Interviewer: The target is a bacterial STAS/SEC14 domain-containing protein.

Target sequence: MLELIDIGNEKAVAYRLGGKITEDEMTLILSALKEKIENYGEVFIYQEIESFGGVEFDAIVDEIKFFFDVGISNITRIAVVTQKKWLHKIVDLESKLLKLKKIDMKSFSIDNKNKAIEFLKNK

Starting binder: QKLSQEQVIIALIGFNHFKIAEAYRKYKEDDDDDDDDDDDDDDDELEEKFDKAYDEYADLADEVLKLLQ

Structure prediction before any mutation:
């Protein structure tokens, strides 16, 4: 389940995920990212993860191919909002890798959505 | 074919996402008896499986980060 949402930031792609992440859902996210990069030269990502039901293999393939083609240098900040402890651990690891390309990635609890939105504004 | 530092980072993150998808698939496969004797700690069991895969991945990622310096 994918729901695009509005957090009041025109450079952001913001969405809520639940259940299984499909290839079609990944394609919608990636298309939104490309549009923001083309329009503004950069993009912020706000991602709420309510539940996890798996990821289609082809969705992961599409993600890798997209970033191989487009690069990750135009992503400046990523906020991940979730109650899942294991997702916070994954974000911590991925943030170390992304910091090498000057991308700030951080996770927040559901109670701290406003802090996540402010994190994407205070650049 | 050589990969750029950026491509290596993308590949590592993508591999992490494959490990996450595989851990969930194994979790569902172990629990596909299709009965209702389920335990009350579903998130905890899934988290334990992810923790084991995460530890191996984190060690690999740290080694790769040293090589990318």
């Amino acid at each position: 389940m994918l729901e695009l949402i509005d957090i009041g930031n025109e450079k952001a792609v913001a969405y809520r995920l639940g259940g299984k992440i499909t290839e079609d859902e990944m394609t919608l996210i990636l298309s939104a990212l490309k549009e923001k990069i083309e329009n503004y030269g950069e993009v912020f990502i706000y991602q709420e993860i309510e539940s996890f039901g798996g990821v289609e293999f082809d969705a992961i393939v599409d993600e890798i191919k997209f970033f191989f083609d487009v690069g990750i240098s135009n992503i400046t900040r990523i906020a991940v909002v979730t109650q899942k402890k294991w997702l916070h651990k994954i974000v911590d690891l991925e943030s170390k890798l992304l910091k090498l390309k000057k991308i700030d990635m951080k996770s927040f609890s559901i109670d701290n959505k406003n802090k996540a939105i402010e994190f994407l504004k205070n650049k | 074919q050589k990969l750029s530092q950026e491509q290596v980072i993308i590949a590592l993150i993508g591999f992490n996402h494959f490990k996450i998808a595989e851990a969930y698939r194994k979790y569902k496969e172990d629990d596909d008896d299709d009965d209702d004797d389920d335990d009350d700690d579903d998130d905890d069991e899934l988290e334990e499986k992810f923790d084991k895969a995460y530890d191996e991945y984190a060690d690999l990622a740290d080694e790769v980060l040293k090589l990318l310096q």

Designer: All structures and binding effects here are computed predictions, not measurements.

Interviewer: The first mutant binder is I10L+I20W+Y54D+L68W. Its I10 touches target I64, F67, F68 and I72; I20 meets target F52, W86 and I90; Y54 meets target K89 and L93; and L68 meets target L100. How should it rank against the starting template?

Designer: Below it, in predicted binding. No reliable bound arrangement emerges. Putting charged aspartate beside target L93 may be costly, as may the bulky tryptophans.

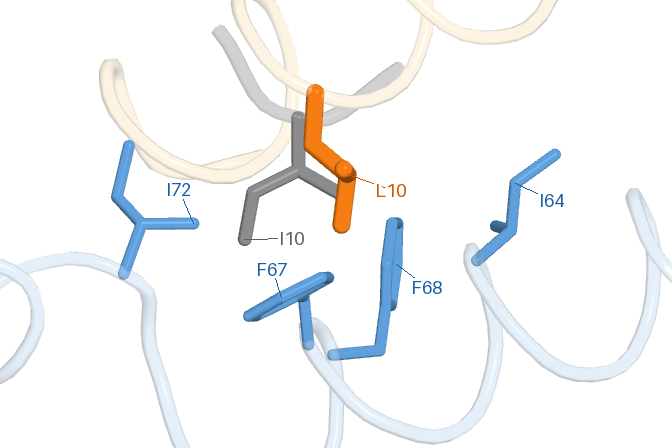
Binder I10L beside target I64, F67, F68 and I72, with the old side chain gray, the new orange and target residues blue. In every panel, a dashed line is a polar contact in that particular model; the text counts only contacts that most of the models share.

Interviewer: Binder I9 rests against target L97, L100 and K101, and F18 against target F57, I60 and I64. Would I9A+F18L tighten or loosen the grip?

Designer: Loosen it, by prediction, leaving the binder's placement uncertain. Both side chains shrink, so together they may bury too little hydrophobic surface.

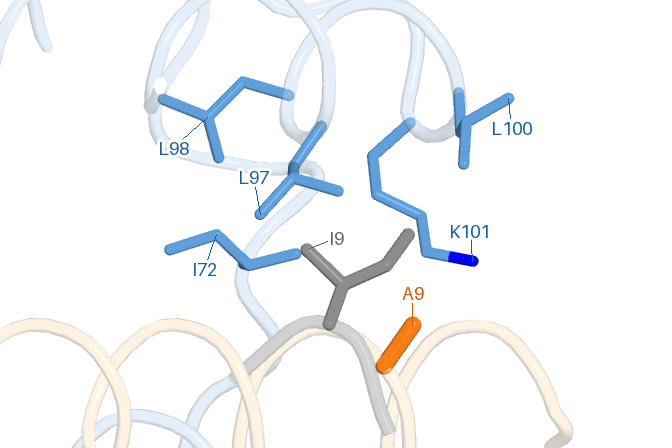
Binder I9A near target I72, L97, L98, L100 and K101.

Interviewer: Binder H17 touches target I60 and hydrogen-bonds to target E63 and E94, while F50 contacts target F52 and W86. Predict the consequence of H17K+F50Y for engagement.

Designer: Far stronger predicted engagement, so this becomes the template. K17 stays against target I60 and forms a salt bridge with target E63, while Y50 shifts to target I90. Lysine's positive charge plausibly suits this acidic spot, though either substitution could drive the gain.

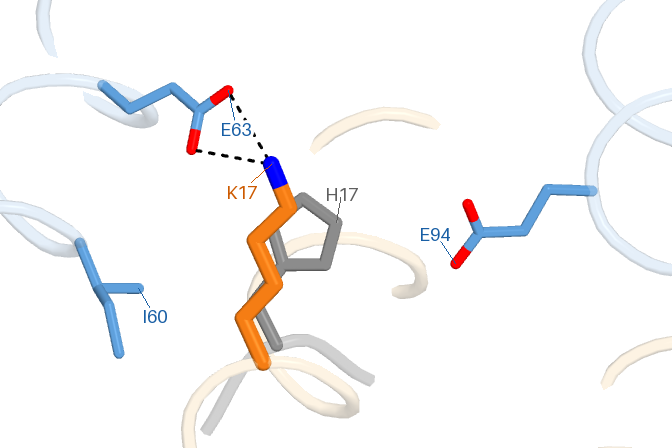
Binder H17K with target I60, E63 and E94.

Interviewer: Binder Q7 lies against target F68, and L65 against target K96, L97 and L100. Where does Q7V+L65Q rank?

Designer: Far below the new template in predicted binding, with no dependable pose. Polar glutamine may be a poor partner for the target's leucines, but Q7V could also contribute.

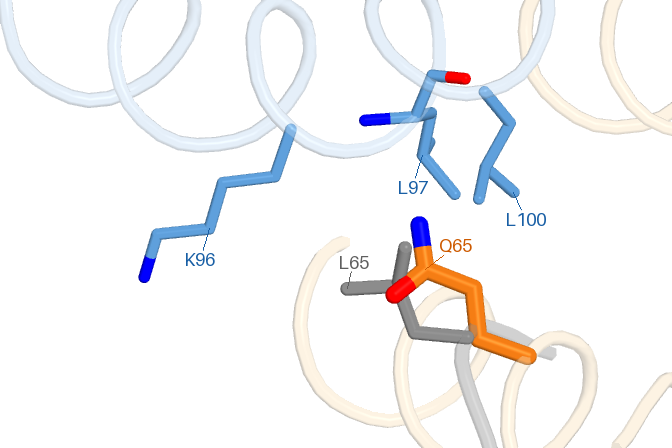
Binder L65Q, overlaid on the template's pose, beside target K96, L97 and L100.

Interviewer: Binder Y24 covers target F52, G53 and G54, while D42 has no steady partner. Does Y24N+D42N tighten or loosen the hold?

Designer: The modelled hold loosens greatly, and no clear pose remains. I suspect the missing ring, since glycines expose backbone that a flat aromatic can lie against.

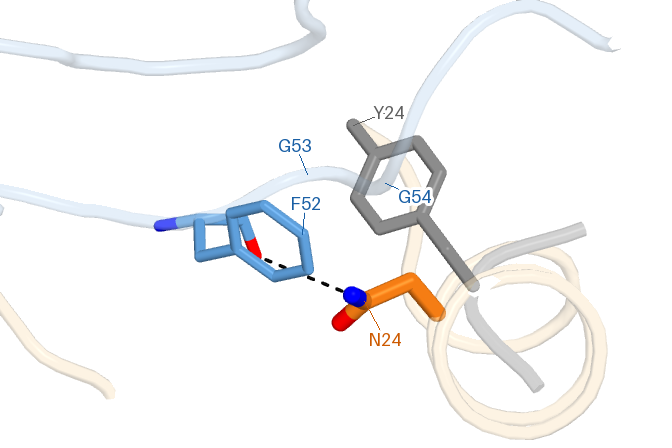
Binder Y24N beside target F52, G53 and G54.

Interviewer: What does I10Y+L12I+I13V+D44N do to engagement? Binder I10 sits in the patch around target F67, L12 touches target L97, I13 meets target E94 and L98, and D44 makes no lasting contact.

Designer: Much weaker engagement is predicted, without trustworthy contacts to explain it. Tyrosine might crowd the patch, and valine might fall short at position 13.

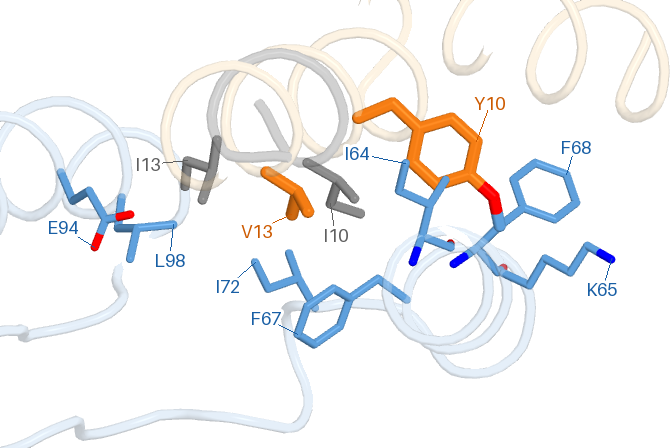
Binder I10Y+I13V amid target I64, F67, F68, I72, E94 and L98.

Interviewer: How does Q7V+I13H+A21M+V64I compare? Binder Q7 contacts target F68, I13 target E94 and L98, A21 target F57, and V64 target L97.

Designer: Its computed binding falls far below the template's, and it cannot be placed reliably. Histidine may be too polar beside target L98, or methionine too large at 21. Q7V also recurs from an earlier loss, again with companions.

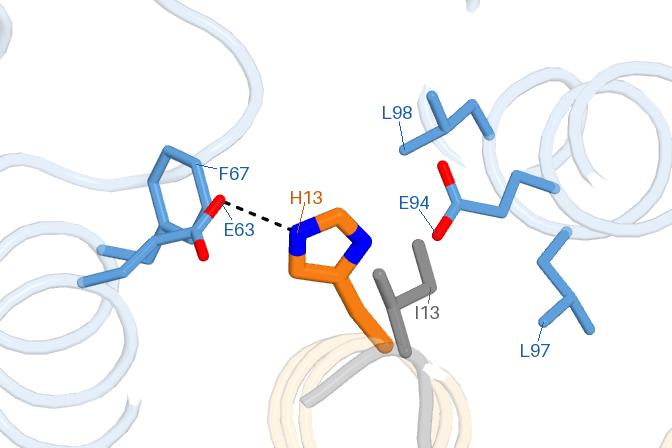
Binder I13H among target E63, F67, E94, L97 and L98.

Interviewer: Binder D43 forms a salt bridge with target K84. Y57 touches target L93 and hydrogen-bonds to target E94. Would D43E+Y57I tighten or loosen the grip?

Designer: Loosen it, in the prediction. E43 keeps the bridge and adds a hydrogen bond to target W86, but I57 retains only target L93. Binder A61 and V64 also lose contact with target L93 and L97, respectively. Losing tyrosine's reach and hydroxyl seems the likelier cause.

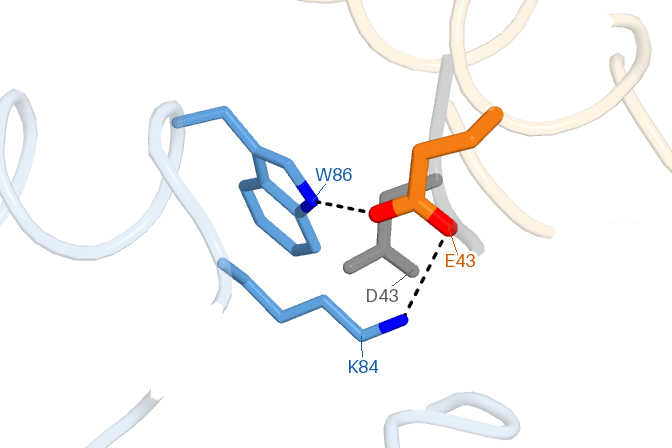
Binder D43E with target K84 and W86.

Interviewer: What engagement do you expect from A11L+Y24A+D39E+A61T? Binder A11 touches target F68, Y24 covers target F52 through G54, A61 meets target L93 and L97, and D39 has no regular partner.

Designer: Weaker engagement is expected. L11 adds target I64, T61 keeps both leucines and E39 stays free, but A24 reaches only target F52. Uncovering the glycines may outweigh the added packing, and binder F18 also loses target V61 and I64.

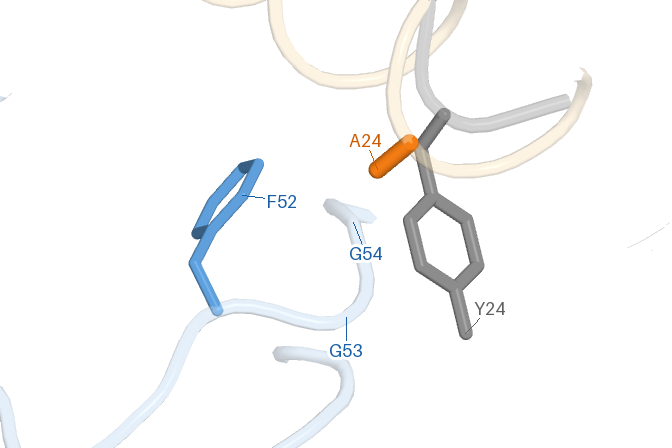
Binder Y24A beside target F52, G53 and G54.

Interviewer: Binder Q7 meets target F68, L12 target L97, A21 target F57, and Y50 target I90. Where would you rank Q7E+L12I+A21V+Y50F?

Designer: Far below the template in predicted binding. E7 and I12 keep their partners, V21 moves to target V55 and I60, and F50 trades target I90 for W86. Undoing the earlier tyrosine substitution may matter, but these shifts don't clearly explain so large a drop.

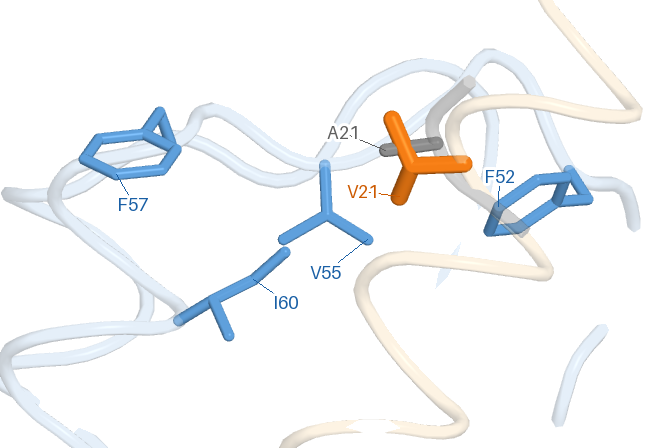
Binder A21V near target F52, V55, F57 and I60.

Interviewer: Is the grip tighter or looser with I10V+I13M+F18L+L65I? Binder I10 occupies the target's F67 patch, I13 meets target E94 and L98, F18 target F57, I60, V61 and I64, and L65 target K96, L97 and L100.

Designer: Tighter, as modelled, and this becomes the template. M13 and I65 keep the same partners, V10 gives up target I72, and L18 gives up target V61 and I64. The contacts alone don't explain the gain. All four positions stay hydrophobic, so perhaps the new shapes fit together with less strain.

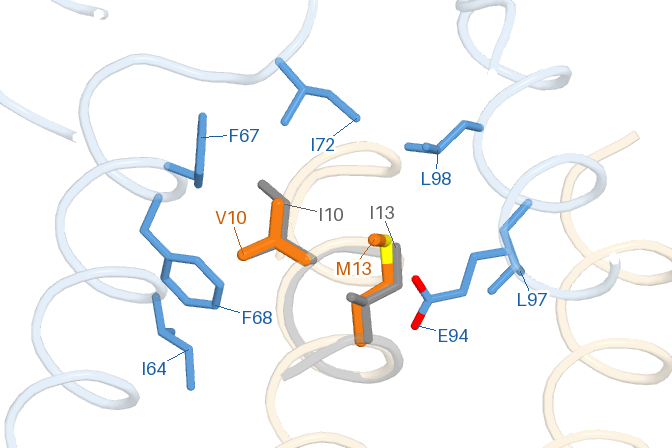
Binder I10V+I13M amid target I64, F67, F68, I72, E94, L97 and L98.

Interviewer: Binder L3 touches target F68, E6 bonds to target I72's backbone, D43 pairs with target K84, and Y57 bonds to target E94. Predict engagement for L3F+E6R+D43N+Y57R.

Designer: Far weaker is the prediction, with no settled pose. Removing two acids and adding two arginines may be unfavorable near target K84 and K101, which are also positive.

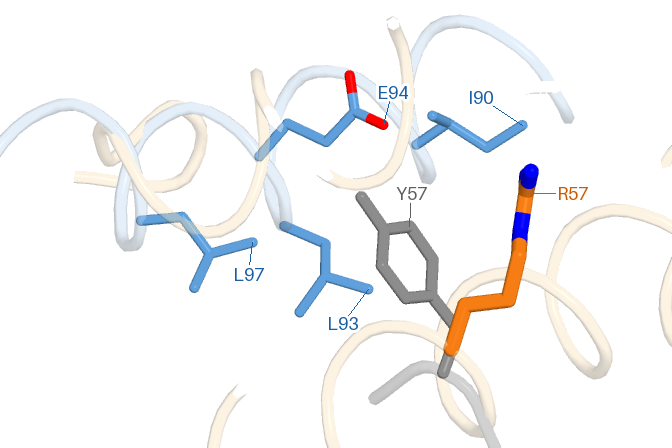
Binder Y57R, overlaid on the template's pose, near target I90, L93, E94 and L97.

Interviewer: Binder E6 touches target I72 and K101, while E47 touches target W86 and pairs with target K89. How does E6D+E47D rank?

Designer: About level in predicted binding, so the template stays. D6 keeps the backbone bond, adds target G71 and forms a salt bridge with target K101. D47 keeps its partners, while binder L3 loses target F68. Shortening both acids apparently preserves what matters.

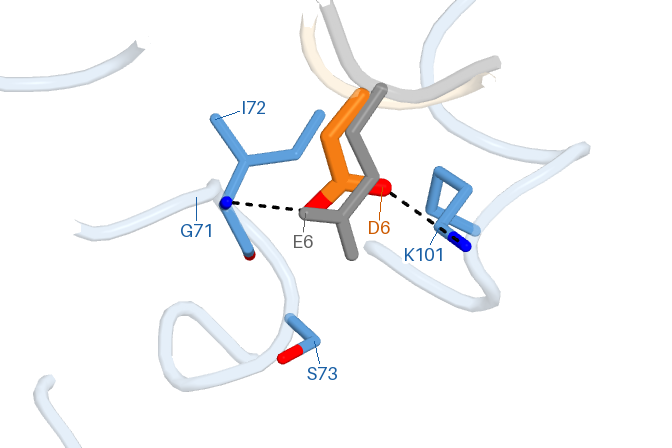
Binder E6D beside target G71, I72, S73 and K101.

Interviewer: Would E6A+M13V+A58L+V64W tighten or loosen the hold? Binder E6 bonds to target I72, M13 meets target E94 and L98, A58 target L93, and V64 target L97.

Designer: Loosen it sharply, by prediction, with no convincing placement. Alanine's side chain cannot hydrogen-bond, valine shortens position 13, and the larger residues may crowd the target's leucines. Any could be responsible.

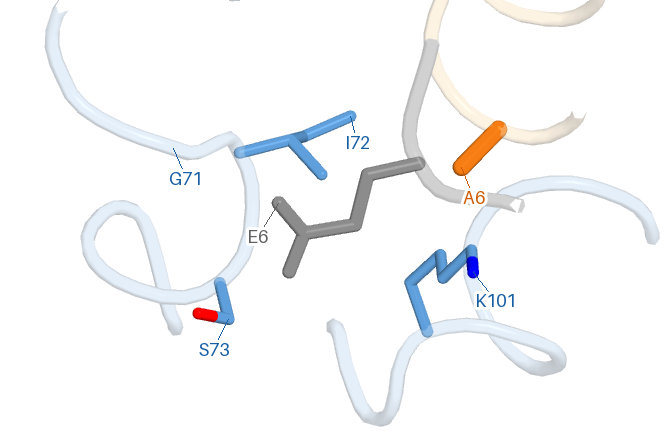
Binder E6A beside target G71, I72, S73 and K101.

Interviewer: What follows for engagement from E6G+I20L+Y24R+Y57F? Binder E6 bonds to target I72, I20 contacts target F52, W86 and I90, Y24 covers target F52 through G54, and Y57 bonds to target E94.

Designer: Much weaker computed engagement, and the pose is unresolved. Phenylalanine lacks the hydroxyl for target E94, glycine may destabilize the helix, and position 24 again loses its ring. Their effects can't be separated.

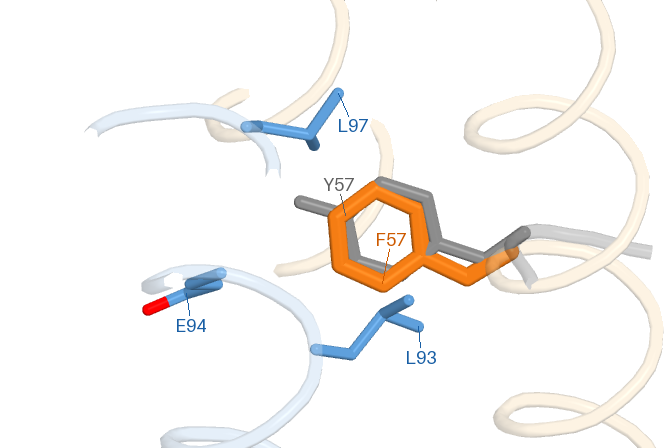
Binder Y57F with target L93, E94 and L97.

Interviewer: And how does E6D+I20L+A21N+D51E rank? Binder E6 and I20 have those same contacts, A21 only grazes target V55 and I60, and D51 has no consistent partner.

Designer: Above the template in predicted binding, so these substitutions are kept. D6 again bridges to target K101, L20 keeps isoleucine's partners, and E51 stays free. N21 hydrogen-bonds to target V55's backbone. Since E6D appeared in a neutral mutant, that new bond is a plausible source of the gain, though it isn't isolated.

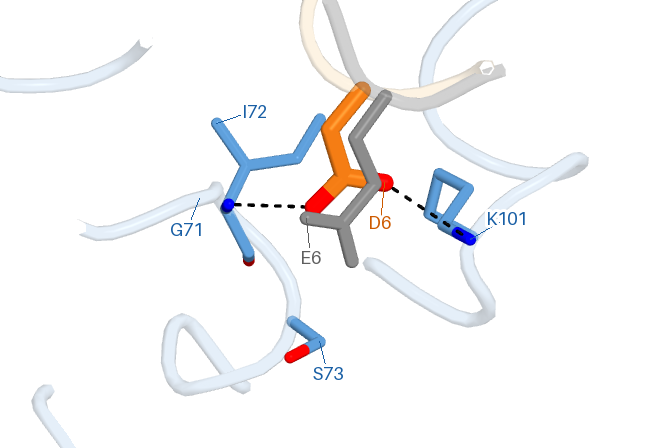
Binder E6D with target G71, I72, S73 and K101.

Interviewer: Which design is best overall?

Designer: That one, with predicted binding far better than the start. It carries E6D+I10V+I13M+H17K+F18L+I20L+A21N+F50Y+D51E+L65I.

Final binder: QKLSQDQVIVALMGFNKLKLNEAYRKYKEDDDDDDDDDDDDDDDELEEKYEKAYDEYADLADEVIKLLQ

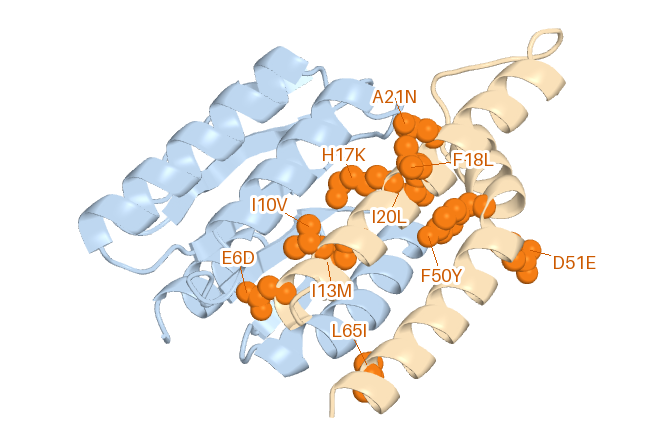
The whole final complex, with the target pale blue, the binder pale orange and side chains that differ from the start as orange spheres.

Interviewer: What does this target want from a binder?

Designer: The predictions favor moderately sized hydrophobic side chains on the binder's first helix, at 9, 10, 13, 18 and 20, facing a surface that includes target F52, F57, F67, F68, W86 and L97. On the second helix, they favor small residues at 58 and 61 and aliphatic ones at 64, 65 and 68, against target L93, L97 and L100. Tyrosines suit binder 24, over the target's F52 loop, binder 50 and 54, by target I90, and binder 57, bonding to target E94.

The favored polar anchors are an acid at binder 6 for target I72's backbone and K101, lysine at 17 for target E63, asparagine at 21 for target V55's backbone, and an acid at 43 for target K84.

The predictions disfavor mutants that remove those tyrosines, drop the acid at 6, or put polar or very bulky groups into the hydrophobic contacts. Every mutant combines substitutions, so each single-position preference remains an inference.